Editing an antibody against the MGS-like domain of carbamoyl phosphate synthase

The target was the MGS-like domain of the carbamoyl phosphate synthase large chain from Leuconostoc citreum: IKVPQYGNVLFTVADADKAEAINLAKRFNNLGFALFATSGTGAHFAEQNLPVDILDKIAESDNNSVAALRSQRLQVVINTTQADDRAESDGRLIRNAAIENAVPLFTALDTVSAFLDVLESRSFTVNEMK

The starting antibody Fv, with heavy chain (HC) and light chain (LC) each numbered sequentially: VH: QVQLVQSGAEVKKPGASVKVSCKASGYSFKVYNINWMRQAPGQGLEWMGWIWPILDFATYADKFQGRVTFTLDTSISTAYMELSRLRSDDTAVYYCARMDFLRGGKLDYWGQGTLVTVSS VL: DVVMTQSPLSLPVTLGQPASISCRSSQSLVVSNGNNLLHWYLQKPGQSPQLLIYLASNRASGVPDRFSGSGSGTDFTLKISRVEAEDVGVYYCMQSFQIRPTFGQGTKLEIK

Here is the predicted structure of the unmutated complex.
Amino acid sequence: IKVPQYGNVLFTVADADKAEAINLAKRFNNLGFALFATSGTGAHFAEQNLPVDILDKIAESDNNSVAALRSQRLQVVINTTQADDRAESDGRLIRNAAIENAVPLFTALDTVSAFLDVLESRSFTVNEMK
Amino acid sequence: QVQLVQSGAEVKKPGASVKVSCKASGYSFKVYNINWMRQAPGQGLEWMGWIWPILDFATYADKFQGRVTFTLDTSISTAYMELSRLRSDDTAVYYCARMDFLRGGKLDYWGQGTLVTVSS
Amino acid sequence: DVVMTQSPLSLPVTLGQPASISCRSSQSLVVSNGNNLLHWYLQKPGQSPQLLIYLASNRASGVPDRFSGSGSGTDFTLKISRVEAEDVGVYYCMQSFQIRPTFGQGTKLEIK
């Protein structure tokens, strides 16, 4: 079956959240979203054999999360904050760019799970059983 | 069957506001985005923005930022577009359409259109 | 924003003959899994637009097989193998690659 893919989701989560983020990323991937991640999150996803495009740190290259947000390539951003999130951290810059470019931003994984529950309910409708 | 039914034609004066409704039926309202487009007489389609009912989150085209507001009433599966500070060049047919973002972001069902005429 | 450029803008066609409409985007519309986020719509006279082709080449439900879409990256084509009277209207391409989609200018197909 050729399932159309639409949507690019960026994961950039705190270390404590990376294990839970794996399960959420699998759910997005099963719905047809392409996965993007910052290097730390992306390495963790790759260890679990998730197909992921890794975006570089903002200071290190033009292939970074802020550039992707400004180019309107990302439909959803999932960012959870580490305790040391300071004024010019990549996380803060990513959140600001998502807001400036009107990209939906999730900052809590339980809200991401609730969002996925609603999207996944579509797969069990009568229309899809045909 | 999926259906999007829009409110009737409106005639407005410059400086007024208009609110167009789009009532959805035949599908789960929350799982698709509602997009708004307009088409001035003899012109092409122009995207105005979309609203994501799950999140109650709207994205607007730059041209309309500050003048347009999208809202929802999920209890009656209805989306609203309000355009303020109307000018004569806002005369157009306004469309809502359902976006299937899980299936490529296509606009698979469209409302019948609402003519808004702005004249002095 | 991605600019979508259609040609021709006006397309008179003899009934029963083929027709071809071009759409060019200012940047690539392909995503990492190979899909092109490009869709085609037909607006018949006095009607709302209706989806014809999605993801560059897939026919929407109920669309006759005389319609086909092709192309990748920045160059896309809609073809009608044999034009019928009911095919009259304005054809639009649209990109959904960016969060804010954009339409081409439209191609008006007429029977001459």
């Amino acid at each position: 079956i050729k399932v159309p893919q639409y949507g690019n989701v960026l994961f950039t989560v705190a270390d404590a959240d990376k294990a839970e983020a794996i399960n959420l990323a699998k759910r997005f991937n099963n719905l047809g979203f392409a996965l993007f991640a910052t290097s730390g999150t992306g390495a963790h996803f790759a260890e679990q054999n998730l197909p992921v495009d890794i975006l570089d740190k903002i200071a290190e290259s033009d292939n970074n999360s802020v550039a992707a947000l400004r180019s309107q390539r990302l439909q959803v951003v999932i960012n959870t904050t580490q305790a040391d999130d300071r004024a010019e951290s990549d996380g803060r810059l990513i959140r600001n760019a998502a807001i400036e470019n009107a990209v939906p931003l999730f900052t809590a994984l339980d809200t991401v799970s609730a969002f996925l529950d609603v999207l996944e309910s579509r797969s069990f409708t009568v229309n899809e059983m045909k | 069957q999926v259906q999007l039914v829009q409110s009737g034609a409106e005639v407005k004066k410059p400086g007024a506001s208009v609110k167009v409704s789009c009532k959805a039926s035949g599908y789960s309202f929350k799982v698709y985005n509602i997009n708004w487009m307009r088409q001035a007489p003899g012109q092409g389609l122009e995207w105005m923005g979309w609203i994501w009912p799950i999140l109650d989150f709207a994205t607007y085209a730059d041209k309309f930022q500050g003048r347009v507001t999208f809202t929802l009433d999920t209890s009656i599966s209805t989306a609203y577009m309000e355009l303020s500070r109307l000018r004569s060049d806002d005369t157009a047919v306004y469309y809502c359409a359902r976006m299937d973002f899980l299936r490529g972001g296509k606009l698979d069902y469209w409302g019948q259109g609402t003519l808004v005429t702005v004249s002095s | 924003d991605v600019v979508m450029t259609q040609s021709p803008l006006s397309l008179p066609v003899t009934l029963g003959q083929p027709a071809s409409i071009s759409c060019r985007s200012s940047q690539s519309l392909v995503v990492s899994n190979g899909n092109n986020l490009l869709h085609w719509y037909l607006q018949k006279p006095g009607q709302s637009p209706q989806l014809l082709i999605y993801l560059a080449s897939n026919r929407a439900s109920g669309v006759p097989d005389r319609f086909s879409g092709s192309g990748s990256g920045t160059d896309f084509t809609l073809k009608i193998s044999r034009v019928e009277a009911e095919d009259v209207g304005v054809y639009y391409c649209m990109q959904s690659f960016q969060i804010r989609p954009t339409f081409g200018q439209g191609t008006k197909l007429e029977i001459k």

All structures and outcomes described here were predicted by computation, and none was tested by experiment.

The first design changed I to V at HC position 54, in CDR-H2, and was expected to enhance affinity. Both side chains rested against F115 and V118 on a target helix, so the contacts did not explain the gain, though the smaller valine may have fitted more easily. This design became the running best.

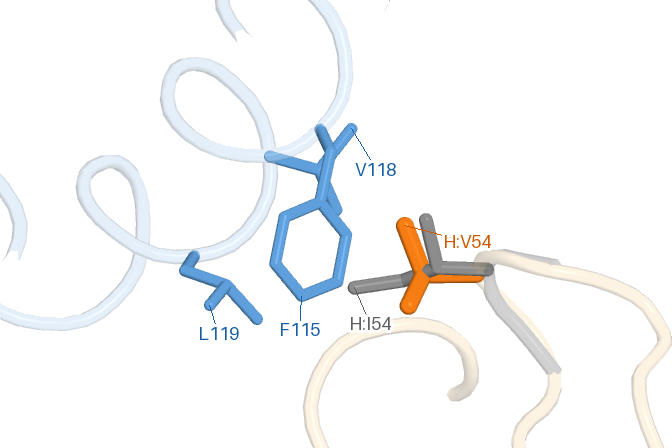
The edit I to V at HC 54 beside target F115, V118 and L119, with the old side chain gray, the new one orange and target residues blue. Each close-up shows one of several predicted models, with close polar atoms joined by dashes; the text follows the consensus of the predictions, so the two can differ.

The second design combined I to M at HC position 34, W to L at HC 52, V back to I at HC 54 and N to K at LC 33. Predicted affinity fell sharply, and the edits were dropped. No reliable complex emerged. The design may have missed the broad ring of HC W52, which had covered target V76 and F115, but no single edit could be blamed.

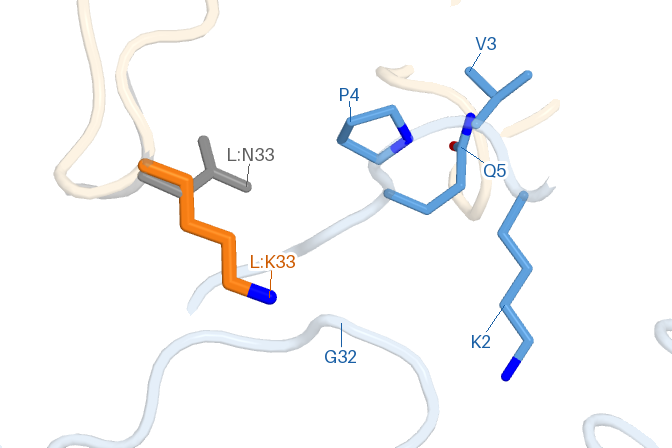
The edit N to K at LC 33, near target K2, V3, P4 and Q5.

Changing L to S at HC position 55 was expected to reduce affinity greatly. Leucine had lain against target P104, F106 and F115. The variant could not be placed with confidence, but a small polar serine would plausibly leave that hydrophobic patch uncovered. Leucine stayed.

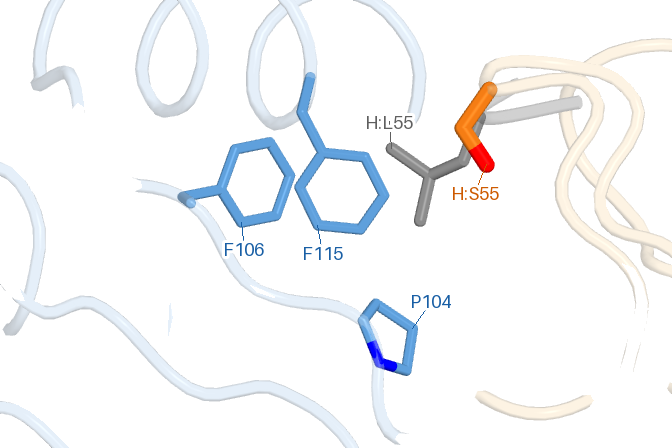
The edit L to S at HC 55, overlaid on the earlier pose beside target P104, F106 and F115.

With S to G at LC position 32, in CDR-L1, expected affinity declined. Serine had hydrogen-bonded to target Q5, whereas glycine made no lasting contact. New packing of HC W50 on target P104 and LC N35 on target Q5 apparently did not compensate, and serine was kept.

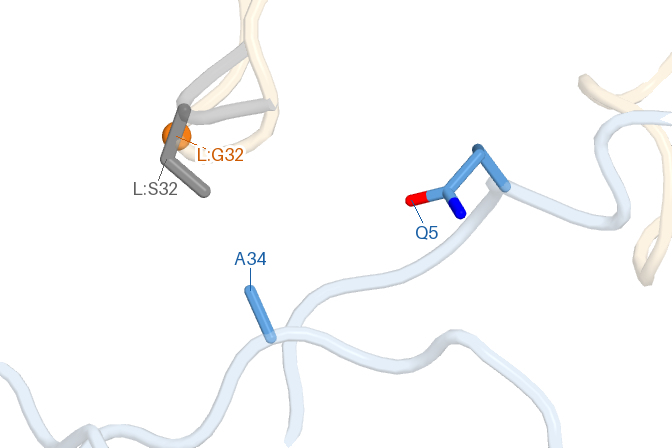
The edit S to G at LC 32, with target Q5 and A34.

The next design joined L to Y at HC position 102 with three LC edits: N to S at 33, F to L at 97 and R to H at 100. Together they were expected to reduce affinity severely, and none was retained. HC L102 had touched target L31, F33 and R122, and the LC residues had met target Q5, R73 and Q72, respectively. Without a dependable pose, the cause remained unresolved.

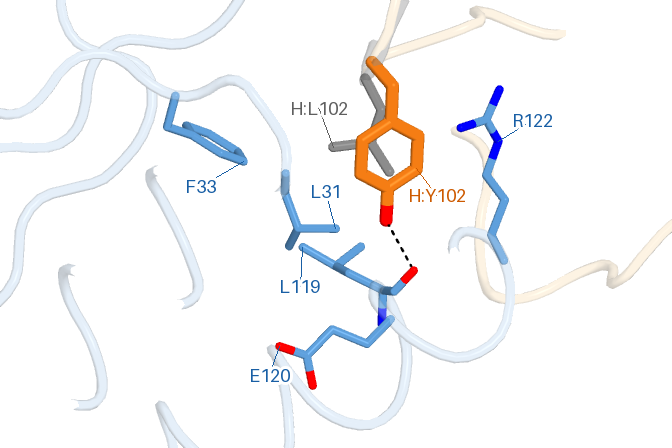
The edit L to Y at HC 102, among target L31, F33, L119 and R122.

Another design made three CDR-H3 edits, L to Q at HC position 102, R to L at HC 103 and K to L at HC 106, along with N to V at LC 35. The set was expected to enhance affinity and became the running best. HC Q102 kept leucine's packing against target R122 while adding hydrogen bonds to that residue and to the target L31 backbone. HC L103 removed a positive charge from beside target R122, and HC 106 made no steady contact in either form. LC V35 settled against target K2 and P4, in a loop that asparagine had only grazed. Any of these changes could have helped offset the loss of the salt bridge between HC D100 and target R122.

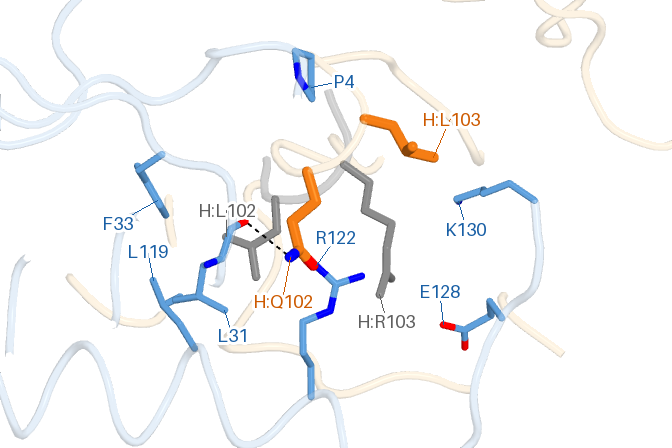
The edits L to Q at HC 102 and R to L at HC 103, with target P4, L31, F33 and R122.

A large reduction in affinity was predicted for F to R at LC position 97, in CDR-L3. Phenylalanine had only brushed target Q72 and R73. Arginine may have been repelled by target R73, or the ring may have supported its own loop, but the modelled complex was too uncertain to tell. Phenylalanine remained.

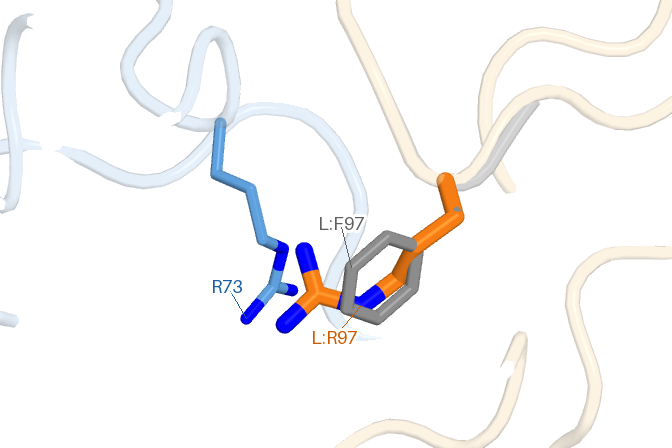
The edit F to R at LC 97, overlaid on the earlier pose next to target R73.

The edit L to H at LC position 37 was expected to reduce affinity and was set aside. Leucine had packed against target Y6, while the more polar histidine scarcely reached target Q5. Hydrogen bonds from LC S32 to target Q5 and from HC Q102 to target L31 also disappeared, although the HC D100 salt bridge returned. The target's aromatic ring seemed to prefer a nonpolar neighbor.

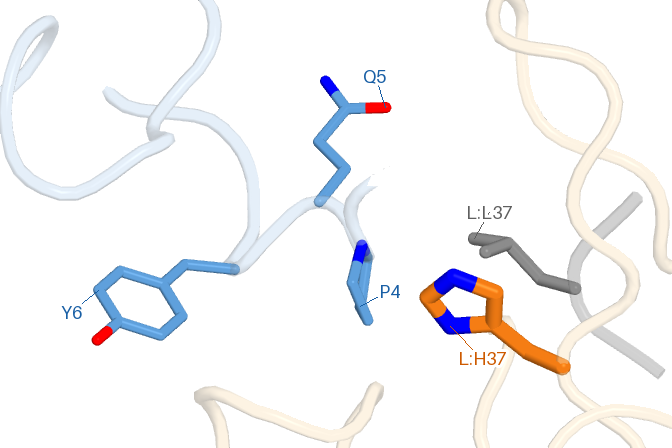
The edit L to H at LC 37, with target P4, Q5 and Y6.

Changing R to Y at LC position 100 lowered predicted affinity, so arginine stayed. Both residues lay against target Q72, which suggested an indirect cost. LC L37 and LC S96 lost their packing on target Y6, and HC W52 exchanged target L119 for V76.

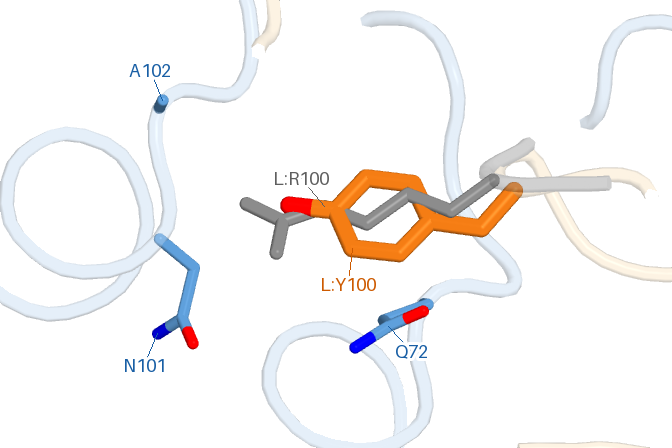
The edit R to Y at LC 100, near target Q72, N101 and A102.

A design with F to M at HC position 57 was expected to reduce affinity substantially and was discarded. The ring had spanned target A102, V103 and P104, but methionine reached only P104. HC W52 also parted from target L119, and HC Q102 lost its bond to target L31. A broad, flat side chain probably mattered here, beyond hydrophobicity alone.

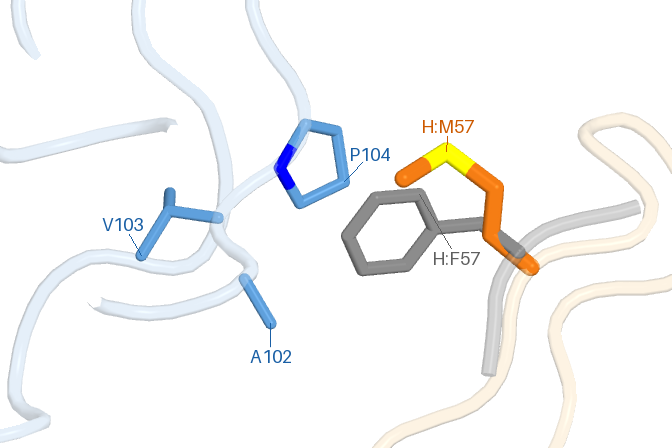
The edit F to M at HC 57, alongside target A102, V103 and P104.

For N to Y at LC position 33, the prediction was reduced affinity. Asparagine had hydrogen-bonded through its backbone to target K2, bonded to the target V3 backbone and packed against target Q5. Tyrosine merely skimmed Q5, and LC V35 lost target K2. The ring was perhaps too bulky for this close polar fit, and asparagine was retained.

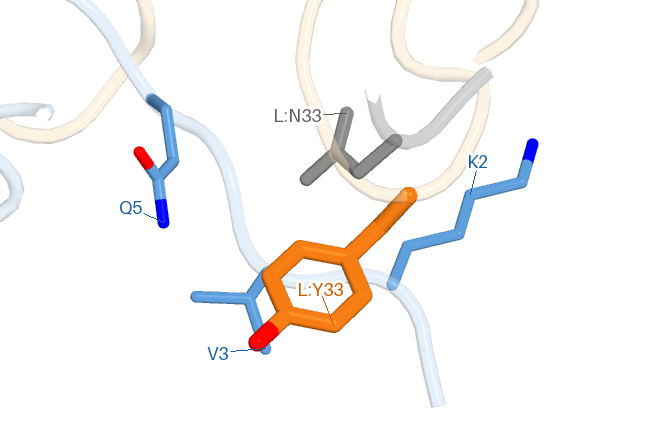
The edit N to Y at LC 33, with target K2, V3 and Q5.

The edit Q to D at LC position 98 was expected to reduce affinity steeply and went no further. Glutamine had rested against target Q72. A shorter, charged aspartate might have been costly to bury there, though no trustworthy pose was available to support this.

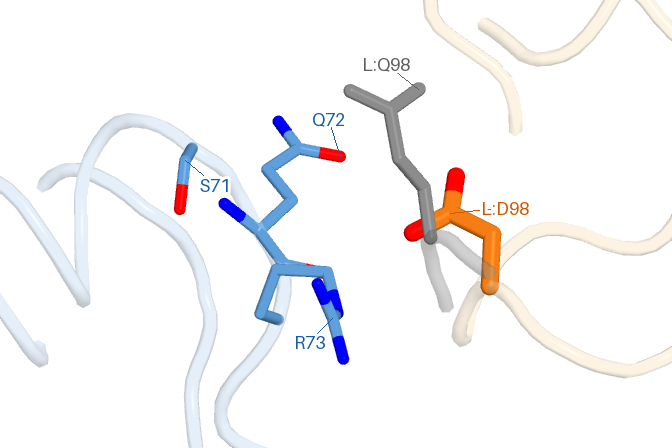
The edit Q to D at LC 98, near target S71, Q72 and R73.

With V to W at HC position 31, in CDR-H1, expected affinity fell. Valine had contacted target L119 and R122, whereas tryptophan met target A114, F115 and V118 in a shifted pose. HC W50 and W52 gained packing on target P104, but HC V54 lost target F115 and V118. The large ring appeared to displace an existing fit, and valine was kept.

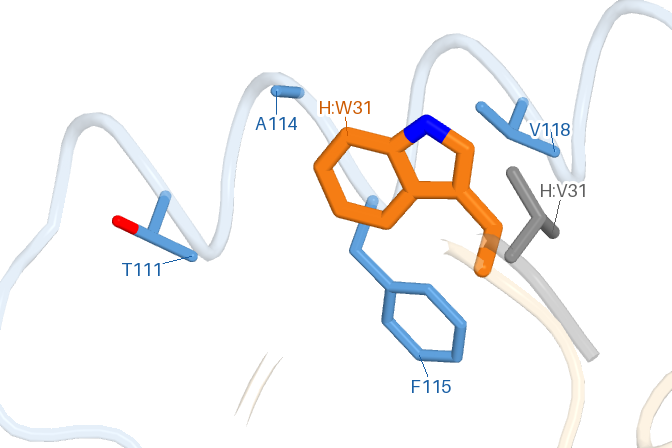
The edit V to W at HC 31, with the old binder overlaid on the new pose beside target T111, A114, F115 and V118.

Changing N to Q at HC position 33 was expected to enhance affinity greatly, and this design became the running best. Asparagine had made no stable contact, and the longer glutamine only grazed target Q75, too little to explain the gain. The benefit may have been indirect: HC W52 gained packing on target V76, while LC D1 and the LC R100 backbone formed hydrogen bonds to target Q72.

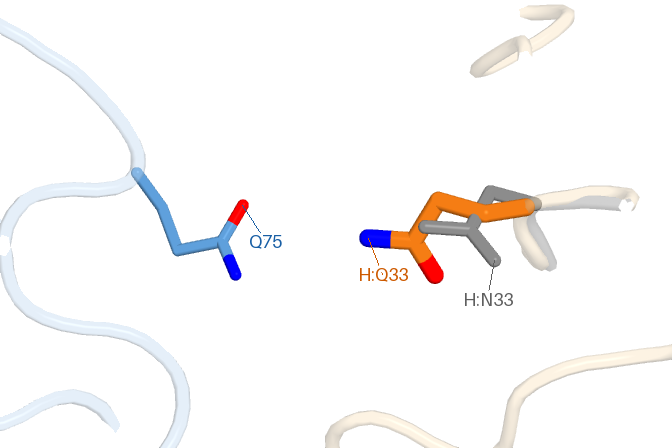
The edit N to Q at HC 33, with target Q75.

The edit S to Y at HC position 28 left predicted affinity essentially unchanged. Serine had touched target R122 and tyrosine lay against target V118 instead, while the LC R100 backbone bond to target Q72 was lost. The exchange seemed to bring no net benefit, and serine stayed.

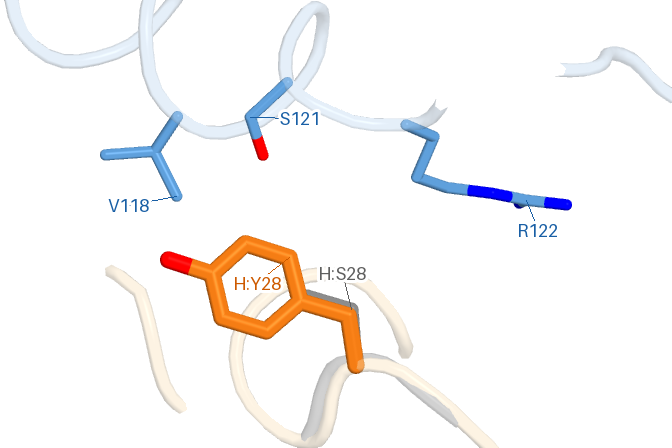
The edit S to Y at HC 28, near target V118, S121 and R122.

The best design overall carried HC Q33, V54, Q102, L103 and L106 with LC V35, and was expected to bind far more strongly than the starting antibody: VH: QVQLVQSGAEVKKPGASVKVSCKASGYSFKVYQINWMRQAPGQGLEWMGWIWPVLDFATYADKFQGRVTFTLDTSISTAYMELSRLRSDDTAVYYCARMDFQLGGLLDYWGQGTLVTVSS VL: DVVMTQSPLSLPVTLGQPASISCRSSQSLVVSNGVNLLHWYLQKPGQSPQLLIYLASNRASGVPDRFSGSGSGTDFTLKISRVEAEDVGVYYCMQSFQIRPTFGQGTKLEIK

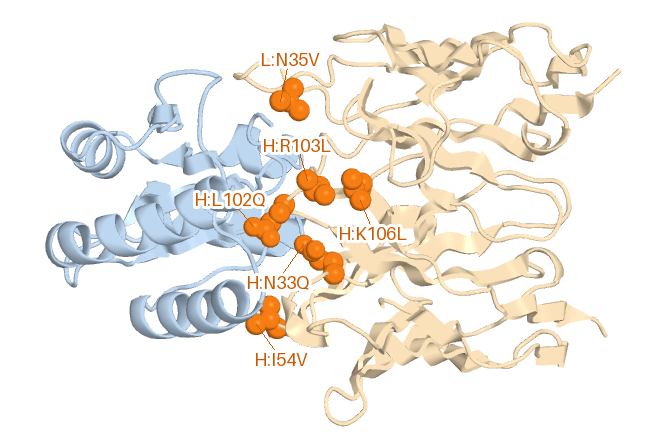
The final complex, with the target pale blue, the binder pale orange and side chains that differ from the start as orange spheres.

The predictions favored a binder that covered the target's hydrophobic surface around P104, F115, V118 and L119 with closely fitted side chains: aromatic rings at HC 52 and 57, leucine at HC 55, and compact valines at HC 31 and 54. Target Y6 was met by nonpolar HC F101 and LC L37. Polar contacts completed the interface, with LC S32 and N33 holding the target's N-terminal loop and LC 98 to 100 bonding around target Q72. Glutamine was favored at HC 33 on its own, whereas HC Q102, uncharged HC 103 and 106, and LC V35 were supported only as a group. The predictions argued against polar replacements at HC 55 or LC 37, losing the ring at HC 57, glycine at LC 32, bulky aromatics at HC 31, LC 33 or LC 100, and new charges from arginine at LC 97 or aspartate at LC 98.